The starting design was a 91-residue minibinder modelled against a phage head-tail joining protein from Paracoccaceae.

Target sequence: MGLREIATRLIGTHGRAVTVQREPPGTPDGYGGVNPGTWTDYPATAATTLFDEELAAIAGGLMEAGDLRLCVAAEGLAITPEVGDRVVAEGETYRVIRVTTHGTDGSAAYYELQVRRDPVA

Starting sequence: SIVLEIDLELNGVKMNAIFMEEGTLFLDIIDKNGKPYLMVMKVKSIDEAVEKIRKIFYKVVAVNSGKKELSEEEQKEIDKQIEESKKEYNQ

The binder laid its sheet against the target's N-terminal helix, with I18, M20 and F26 covering a hydrophobic stripe formed by target L3, I6 and L10. Binder strand 4 ran alongside target T48 and T49, and the binder's helix reached target L55, A56 and A59. All structures and binding outcomes here were computed, and none was measured.

The first mutant, V40I/I56L, was predicted to be about on par with the starting design. On strand 4, I40 kept valine's contacts with target C71 and Y110 and its backbone hydrogen bond to target R69, and also reached T49. Helix position 56 only grazed the target with either side chain. These conservative swaps changed little, and neither was kept.

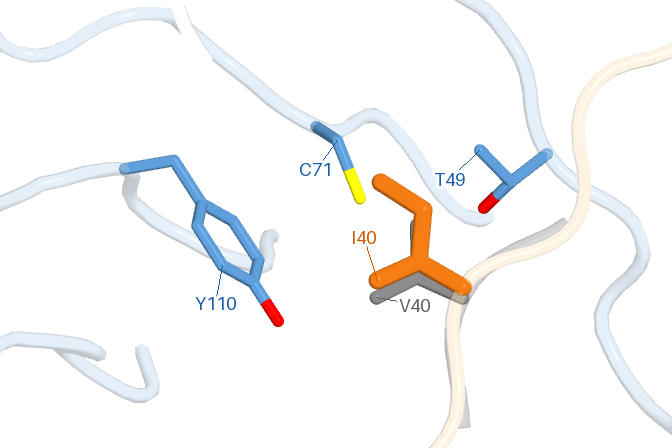
V40I beside target T49, C71 and Y110, with the old side chain in gray, the new one in orange and target residues in blue. Only one of the repeated predictions is pictured each time, with dashes for its possible hydrogen bonds; only those that persist from model to model count as bonds in the text.

E22V/L38E showed far poorer predicted binding than the starting design, and no reliable complex emerged. Loop residue E22 had touched target L3. L38 had rested against target L10 and A47 while its backbone bonded to T48 and T49. Burying a carboxylate in that nonpolar spot was a plausible cause, though E22V could have contributed.

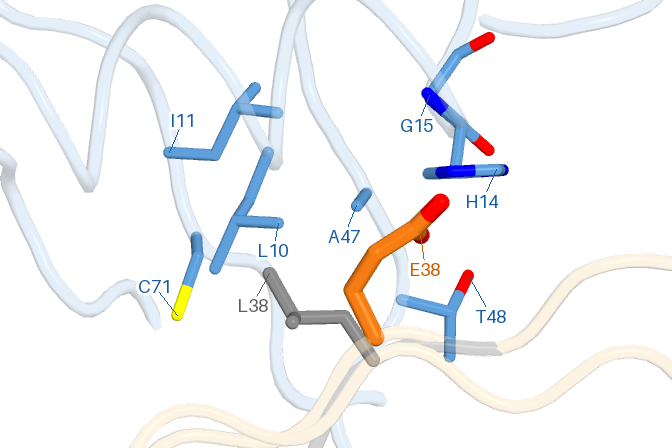
L38E laid onto the earlier design's pose, among target L10, I11, H14, A47, T48 and C71.

F26E looked like a far worse binder than the starting design, with the prediction unable to settle on a pose. From strand 3, F26 had covered target L3, I6, A7 and L10. Glutamate probably failed because it replaced a broad hydrophobic ring with a charge that needs water or a polar partner.

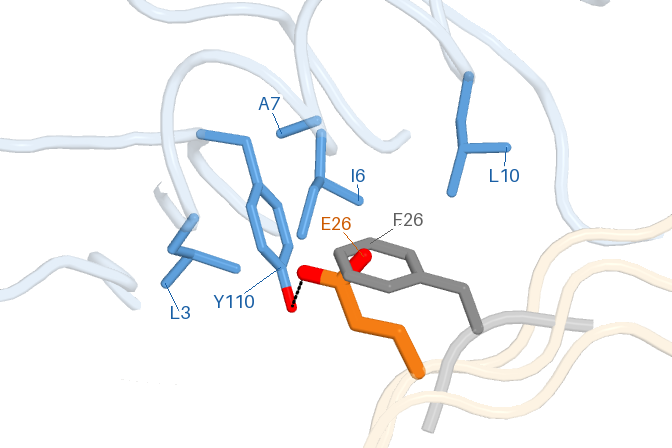
F26E facing target L3, I6, A7, L10 and Y110.

In the modelled complex, L38F/M39N bound more favorably than the starting design. F38 kept target L10 and A47 and added side-chain contact with H14 and T49, although the backbone bonds to T48 and T49 disappeared. Next along strand 4, M39 had touched target L50 and D52, whereas N39 touched L50 and L55 and hydrogen-bonded to R69. Either edit could have supplied the gain, and both were carried forward in what became the best design so far.

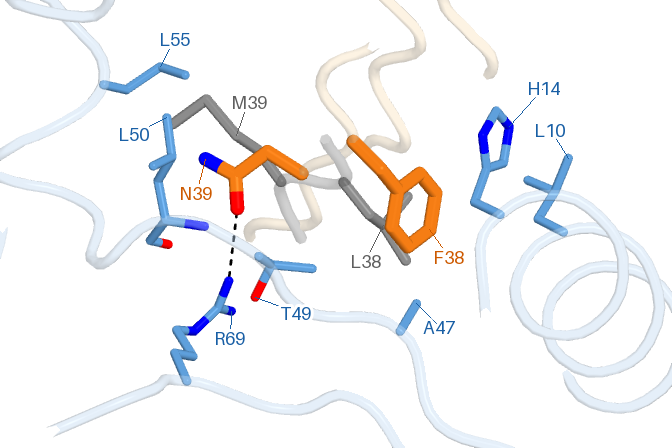
L38F/M39N with target L10, H14, A47, T49, L50, L55 and R69.

The binder with V40T/I56F was predicted to roughly match the best design so far. Threonine has about the shape of valine, and its hydroxyl added hydrogen bonds to target R69 and Y110. Meanwhile F56 lost the contact I56 had made with target L55. A gain and a loss may have cancelled, or neither mattered much. The pair was not kept.

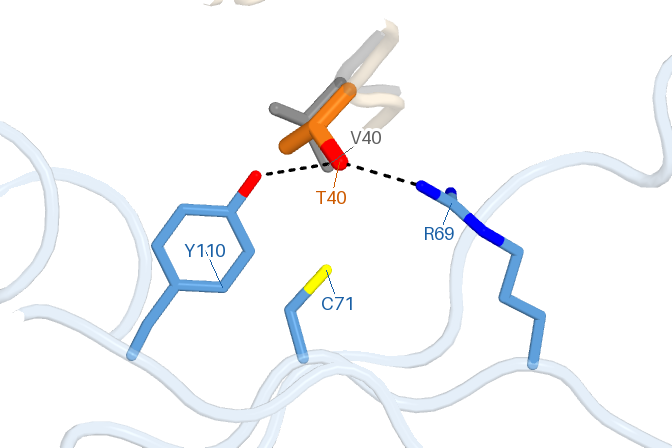
V40T near target R69, C71 and Y110.

M20F/D28S was predicted to bind more loosely than the best design so far. On strand 2, F20 met the same target residues as methionine, G2, L3 and I6. On strand 3, S28 kept the hydrogen bond to target H14 but lost aspartate's packing against it, and binder K59 left target A56. Thinner cover on H14 or a stiffer fit at position 20 could have been responsible.

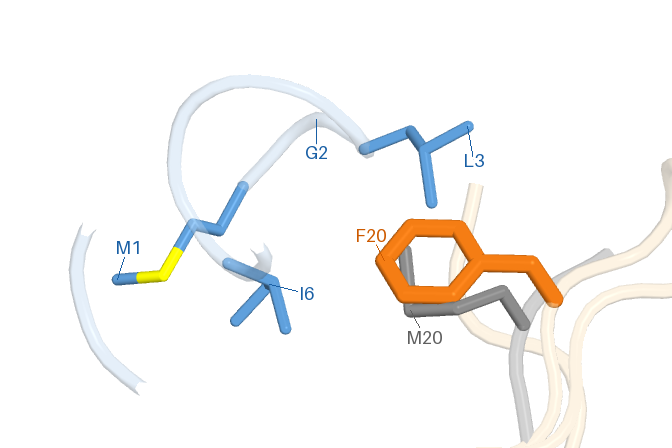
M20F against target M1, G2, L3 and I6.

V40T/K59Y showed better predicted binding and became the best design so far. T40 again hydrogen-bonded to target R69 and Y110. On the binder's helix, K59 had touched only target A56, while Y59 hydrogen-bonded to D52 and lay against D52, E54, L55 and I58. The pose shifted, bringing binder F26 onto target Y110 and binder F38 onto target I11 and C71. Tyrosine suited this mix of acidic and hydrophobic residues and was the likelier contributor, given the earlier neutral V40T mutant, but neither edit was tested alone.

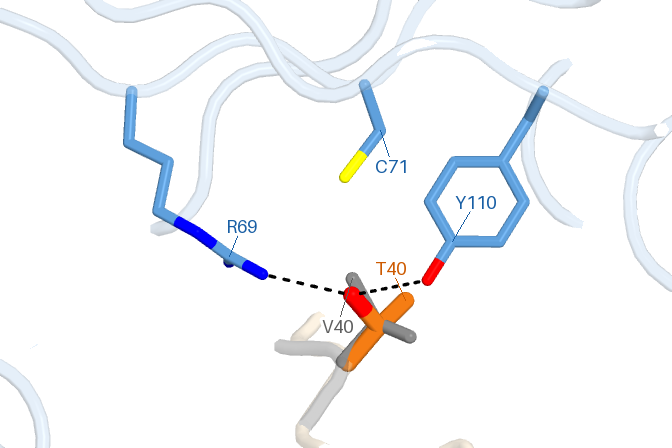
V40T with target R69, C71 and Y110.

T40L/V60A looked, by prediction, like a far worse binder than the best design so far. L40 touched target C71 and Y110 but could not make threonine's side-chain hydrogen bonds. On the helix, A60 no longer reached target L55 as valine had, and the new contacts of binder F26 and F38 vanished. Since valine and isoleucine had been tolerated at position 40, leucine's different branching or the shortened residue 60 may have mattered beyond the missing hydroxyl.

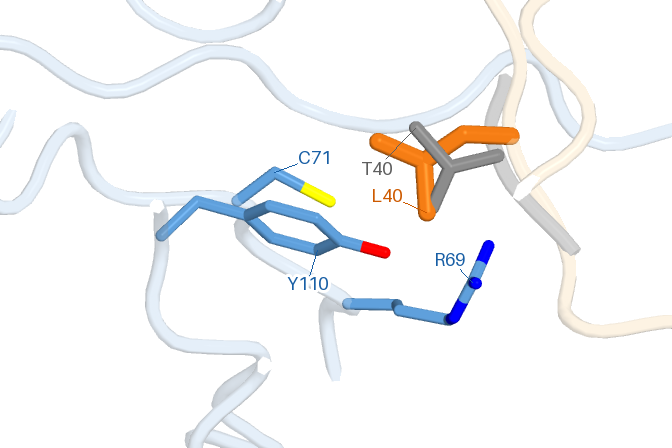
T40L next to target R69, C71 and Y110.

When modelled with the target, E22M/K52R bound far less favorably than the best design so far. E22 had lain against target L3 and T104, but M22 found no stable partner. On the binder's helix, K52 had hydrogen-bonded to the backbone of target I58 and A59, which R52 merely brushed. Keeping the positive charge did not preserve those bonds, though the loss could not be assigned to one edit.

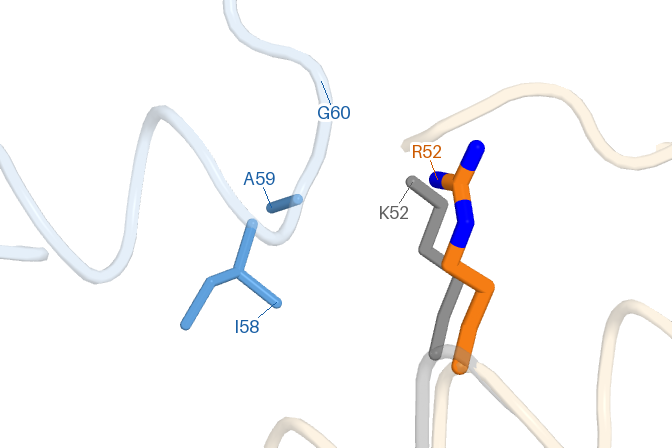
K52R near target I58, A59 and G60.

The binder with K52W was predicted to underperform the best design so far. Tryptophan lay against target I58 and A59 without bonding to their backbone, and binder F38 lost target I11. This single edit suggested that lysine's flexible reach to the backbone carbonyls was worth more than a large hydrophobic surface.

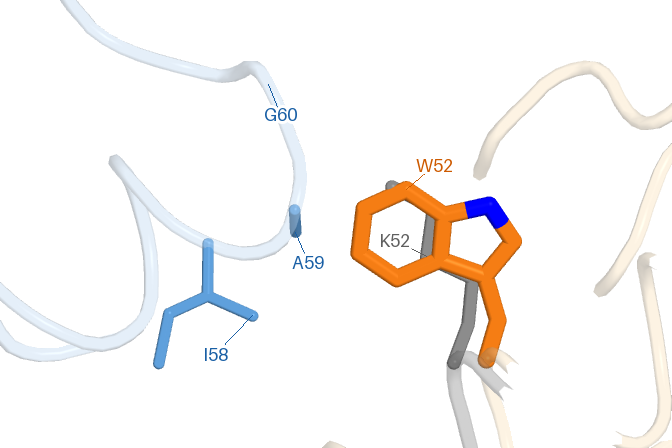
K52W beside target I58, A59 and G60.

F26Y was predicted to be a far looser binder than the best design so far, and it yielded no dependable pose. F26 had been surrounded by target L3, I6, A7, L10 and Y110. The only addition was a hydroxyl, so the site apparently lacked room or a bonding partner for it. As with F26E, a polar group fared badly here.

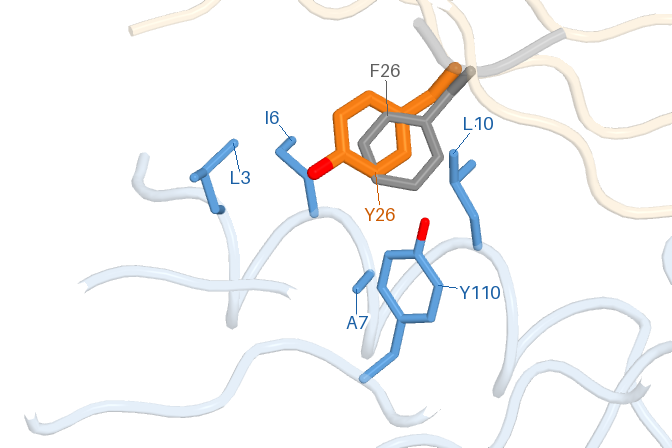
F26Y among target L3, I6, A7, L10 and Y110.

F38L, a return to the original residue, showed better predicted binding and became the best design so far. Leucine gave up the ring's contacts with target I11 and H14, kept L10, A47 and C71, and restored the backbone bonds to T48 and T49. Binder I18 and T24 regained target L10 and L3, and binder S1 bonded to the backbone of target M1, while binder N39 and T40 lost their bonds to target R69. The smaller side chain probably let the strands pair more closely. This also hinted that M39N had driven the earlier L38F/M39N gain, although the background had since changed.

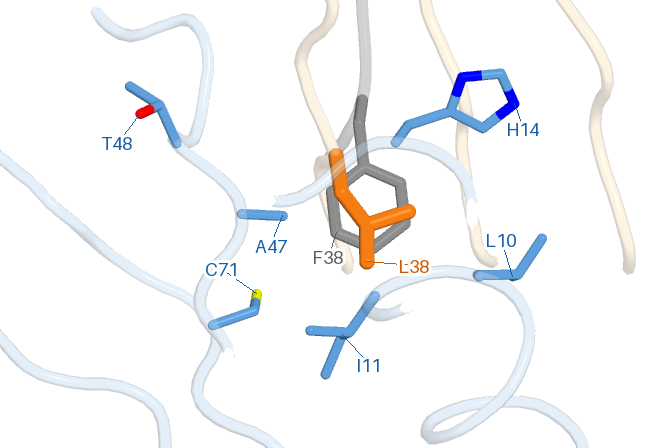
F38L with target L10, I11, H14, A47, T48 and C71.

N39Q looked like a worse binder in prediction than the best design so far. N39 had by then settled against target T49 and L50, hydrogen-bonding to the L50 backbone. Q39 made only glancing contacts, and neighboring L38 lost target C71 and its backbone bond to T49. One extra methylene seemed to put the amide out of position and loosen the strand.

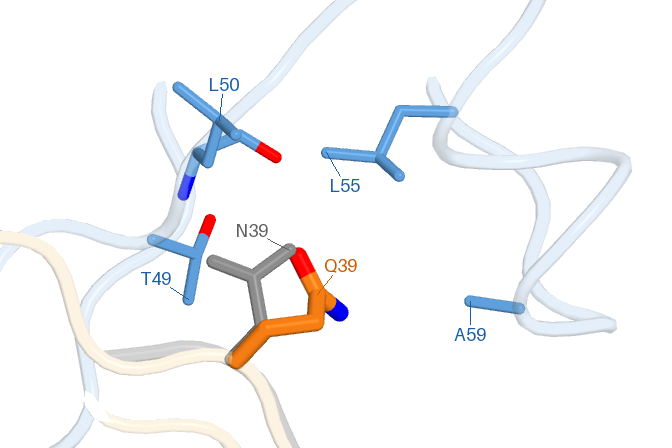
N39Q near target T49, L50, L55 and A59.

In the computed complex, F26A/Y59F bound far less favorably than the best design so far, and its placement was uncertain. Alanine removed the ring that had covered the target's N-terminal helix, and F59 lacked the hydroxyl that had bonded to target D52. The earlier edits at position 26 made F26A a strong suspect, but the cost of Y59F could not be separated.

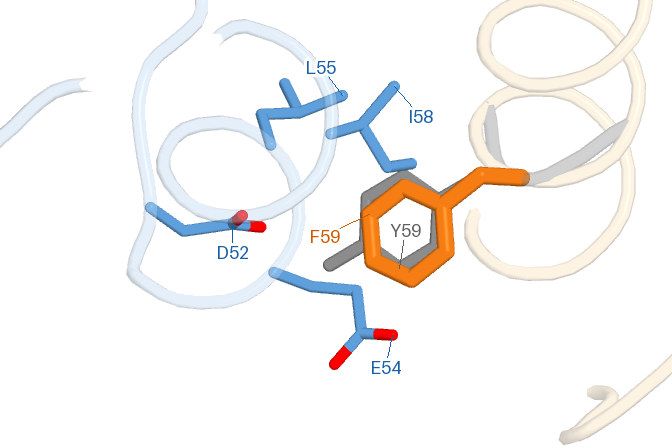
Y59F laid onto the earlier design's pose, beside target D52, E54, L55 and I58.

The binder with N39M/Y59K was predicted to fall far short of the best design so far. Both edits restored starting residues. M39 touched target L50 without bonding to its backbone, and K59 held none of tyrosine's contacts with target D52, E54 and L55. Binder K52 and I56 also lost target I58. The result supported N39 and Y59 as a pair, without showing their separate shares.

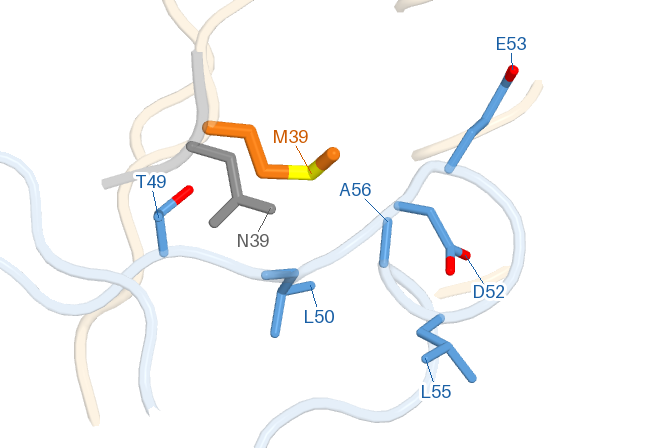
N39M with target T49, L50, D52, E53, L55 and A56.

I18A/M20Q was predicted to bind far more loosely than the best design so far, with no convincing docked arrangement. On strand 2, I18 had touched target L10, and M20 had covered target G2, L3 and I6. Shrinking one and making the other polar probably stripped too much hydrophobic cover from the target's helix.

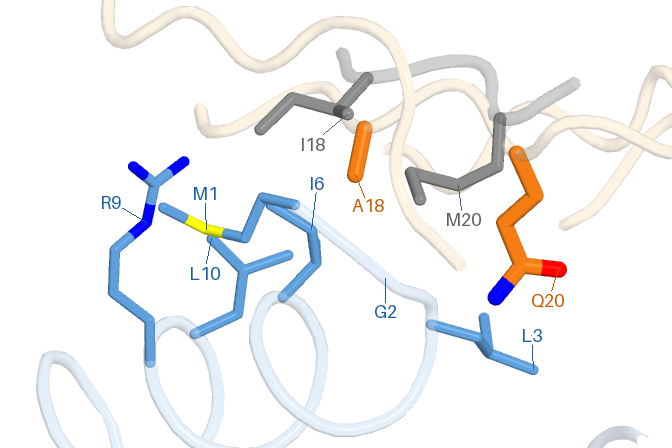
I18A/M20Q laid onto the earlier design's pose, facing target M1, G2, L3, I6, R9 and L10.

L38I/N39E showed far poorer predicted binding than the best design so far. I38 still touched target L10 and A47 and reached H14, but lost C71 and the backbone bonds to T48 and T49. E39 formed a salt bridge with target R69 in place of asparagine's bond to the L50 backbone. The new charge pair evidently did not offset the lost backbone bonding, whichever edit was more to blame.

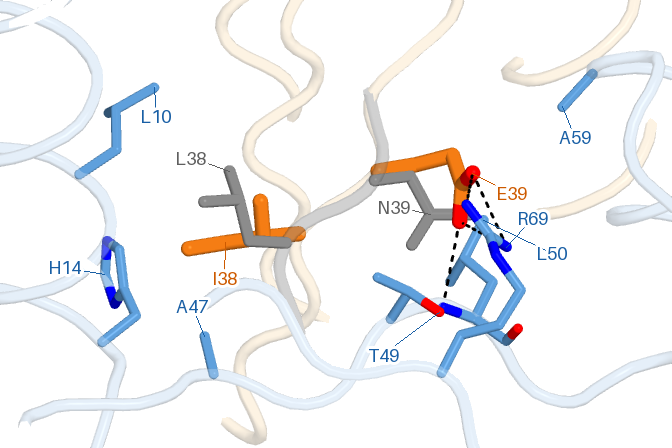
L38I/N39E with target L10, H14, A47, T49, L50, A59 and R69.

E22P/Y59F looked like a far worse binder in the models than the best design so far. P22 left target L3 and only skimmed T104. F59 kept target L55 but lost E54 and the hydrogen bond to D52. Binder S1, I18 and L38 lost contacts too. The missing hydroxyl, a loop stiffened by proline, or both may have unsettled the fit.

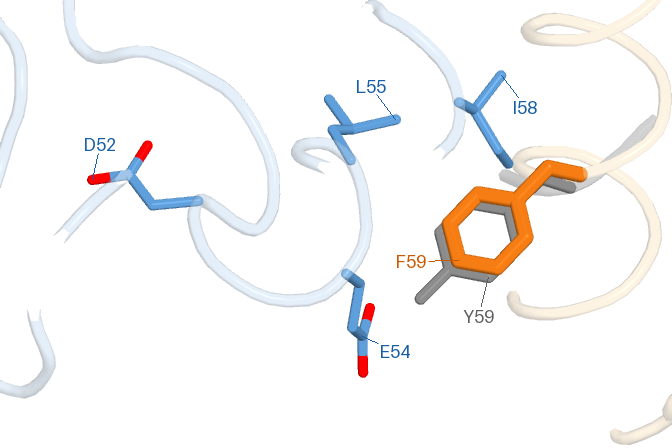
Y59F near target D52, E54, L55 and I58.

The best design overall was the one produced by F38L, differing from the start by M39N/V40T/K59Y. It was predicted to bind far better than the starting design, with a confidently modelled interface.

Final sequence: SIVLEIDLELNGVKMNAIFMEEGTLFLDIIDKNGKPYLNTMKVKSIDEAVEKIRKIFYYVVAVNSGKKELSEEEQKEIDKQIEESKKEYNQ

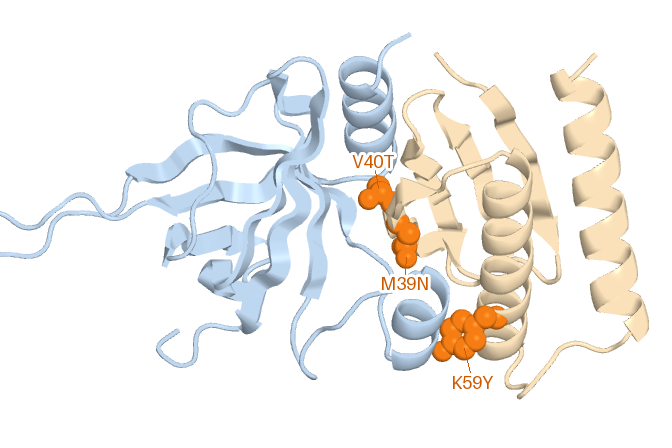
The final complex, with the target in pale blue, the binder in pale orange and the side chains that differ from the start as orange spheres.

The predictions favored a hydrophobic face against target L3, I6, A7 and L10, centered on binder F26 and supported by I18 and M20. Glutamate and even tyrosine at position 26 were strongly disfavored, as was a pair of edits that thinned the cover at 18 and 20.

Along target A47 to L50, they favored side chains compatible with backbone bonding. That meant leucine at binder position 38, ahead of phenylalanine, and asparagine at 39, ahead of the longer glutamine. Mutants with glutamate at either position did badly. Threonine at 40 bonded to target Y110, though its own benefit was never established.

Around target D52 to A59, they favored tyrosine at binder position 59, offering a hydroxyl to D52 and a ring to L55, and lysine at 52, reaching the backbone of I58. Binder E22, D28 and V60 seemed safest left alone, although they were changed only in pairs. Throughout, the predictions favored a close fit that preserved backbone hydrogen bonds, and gave little reason to add bulk or charge at their expense.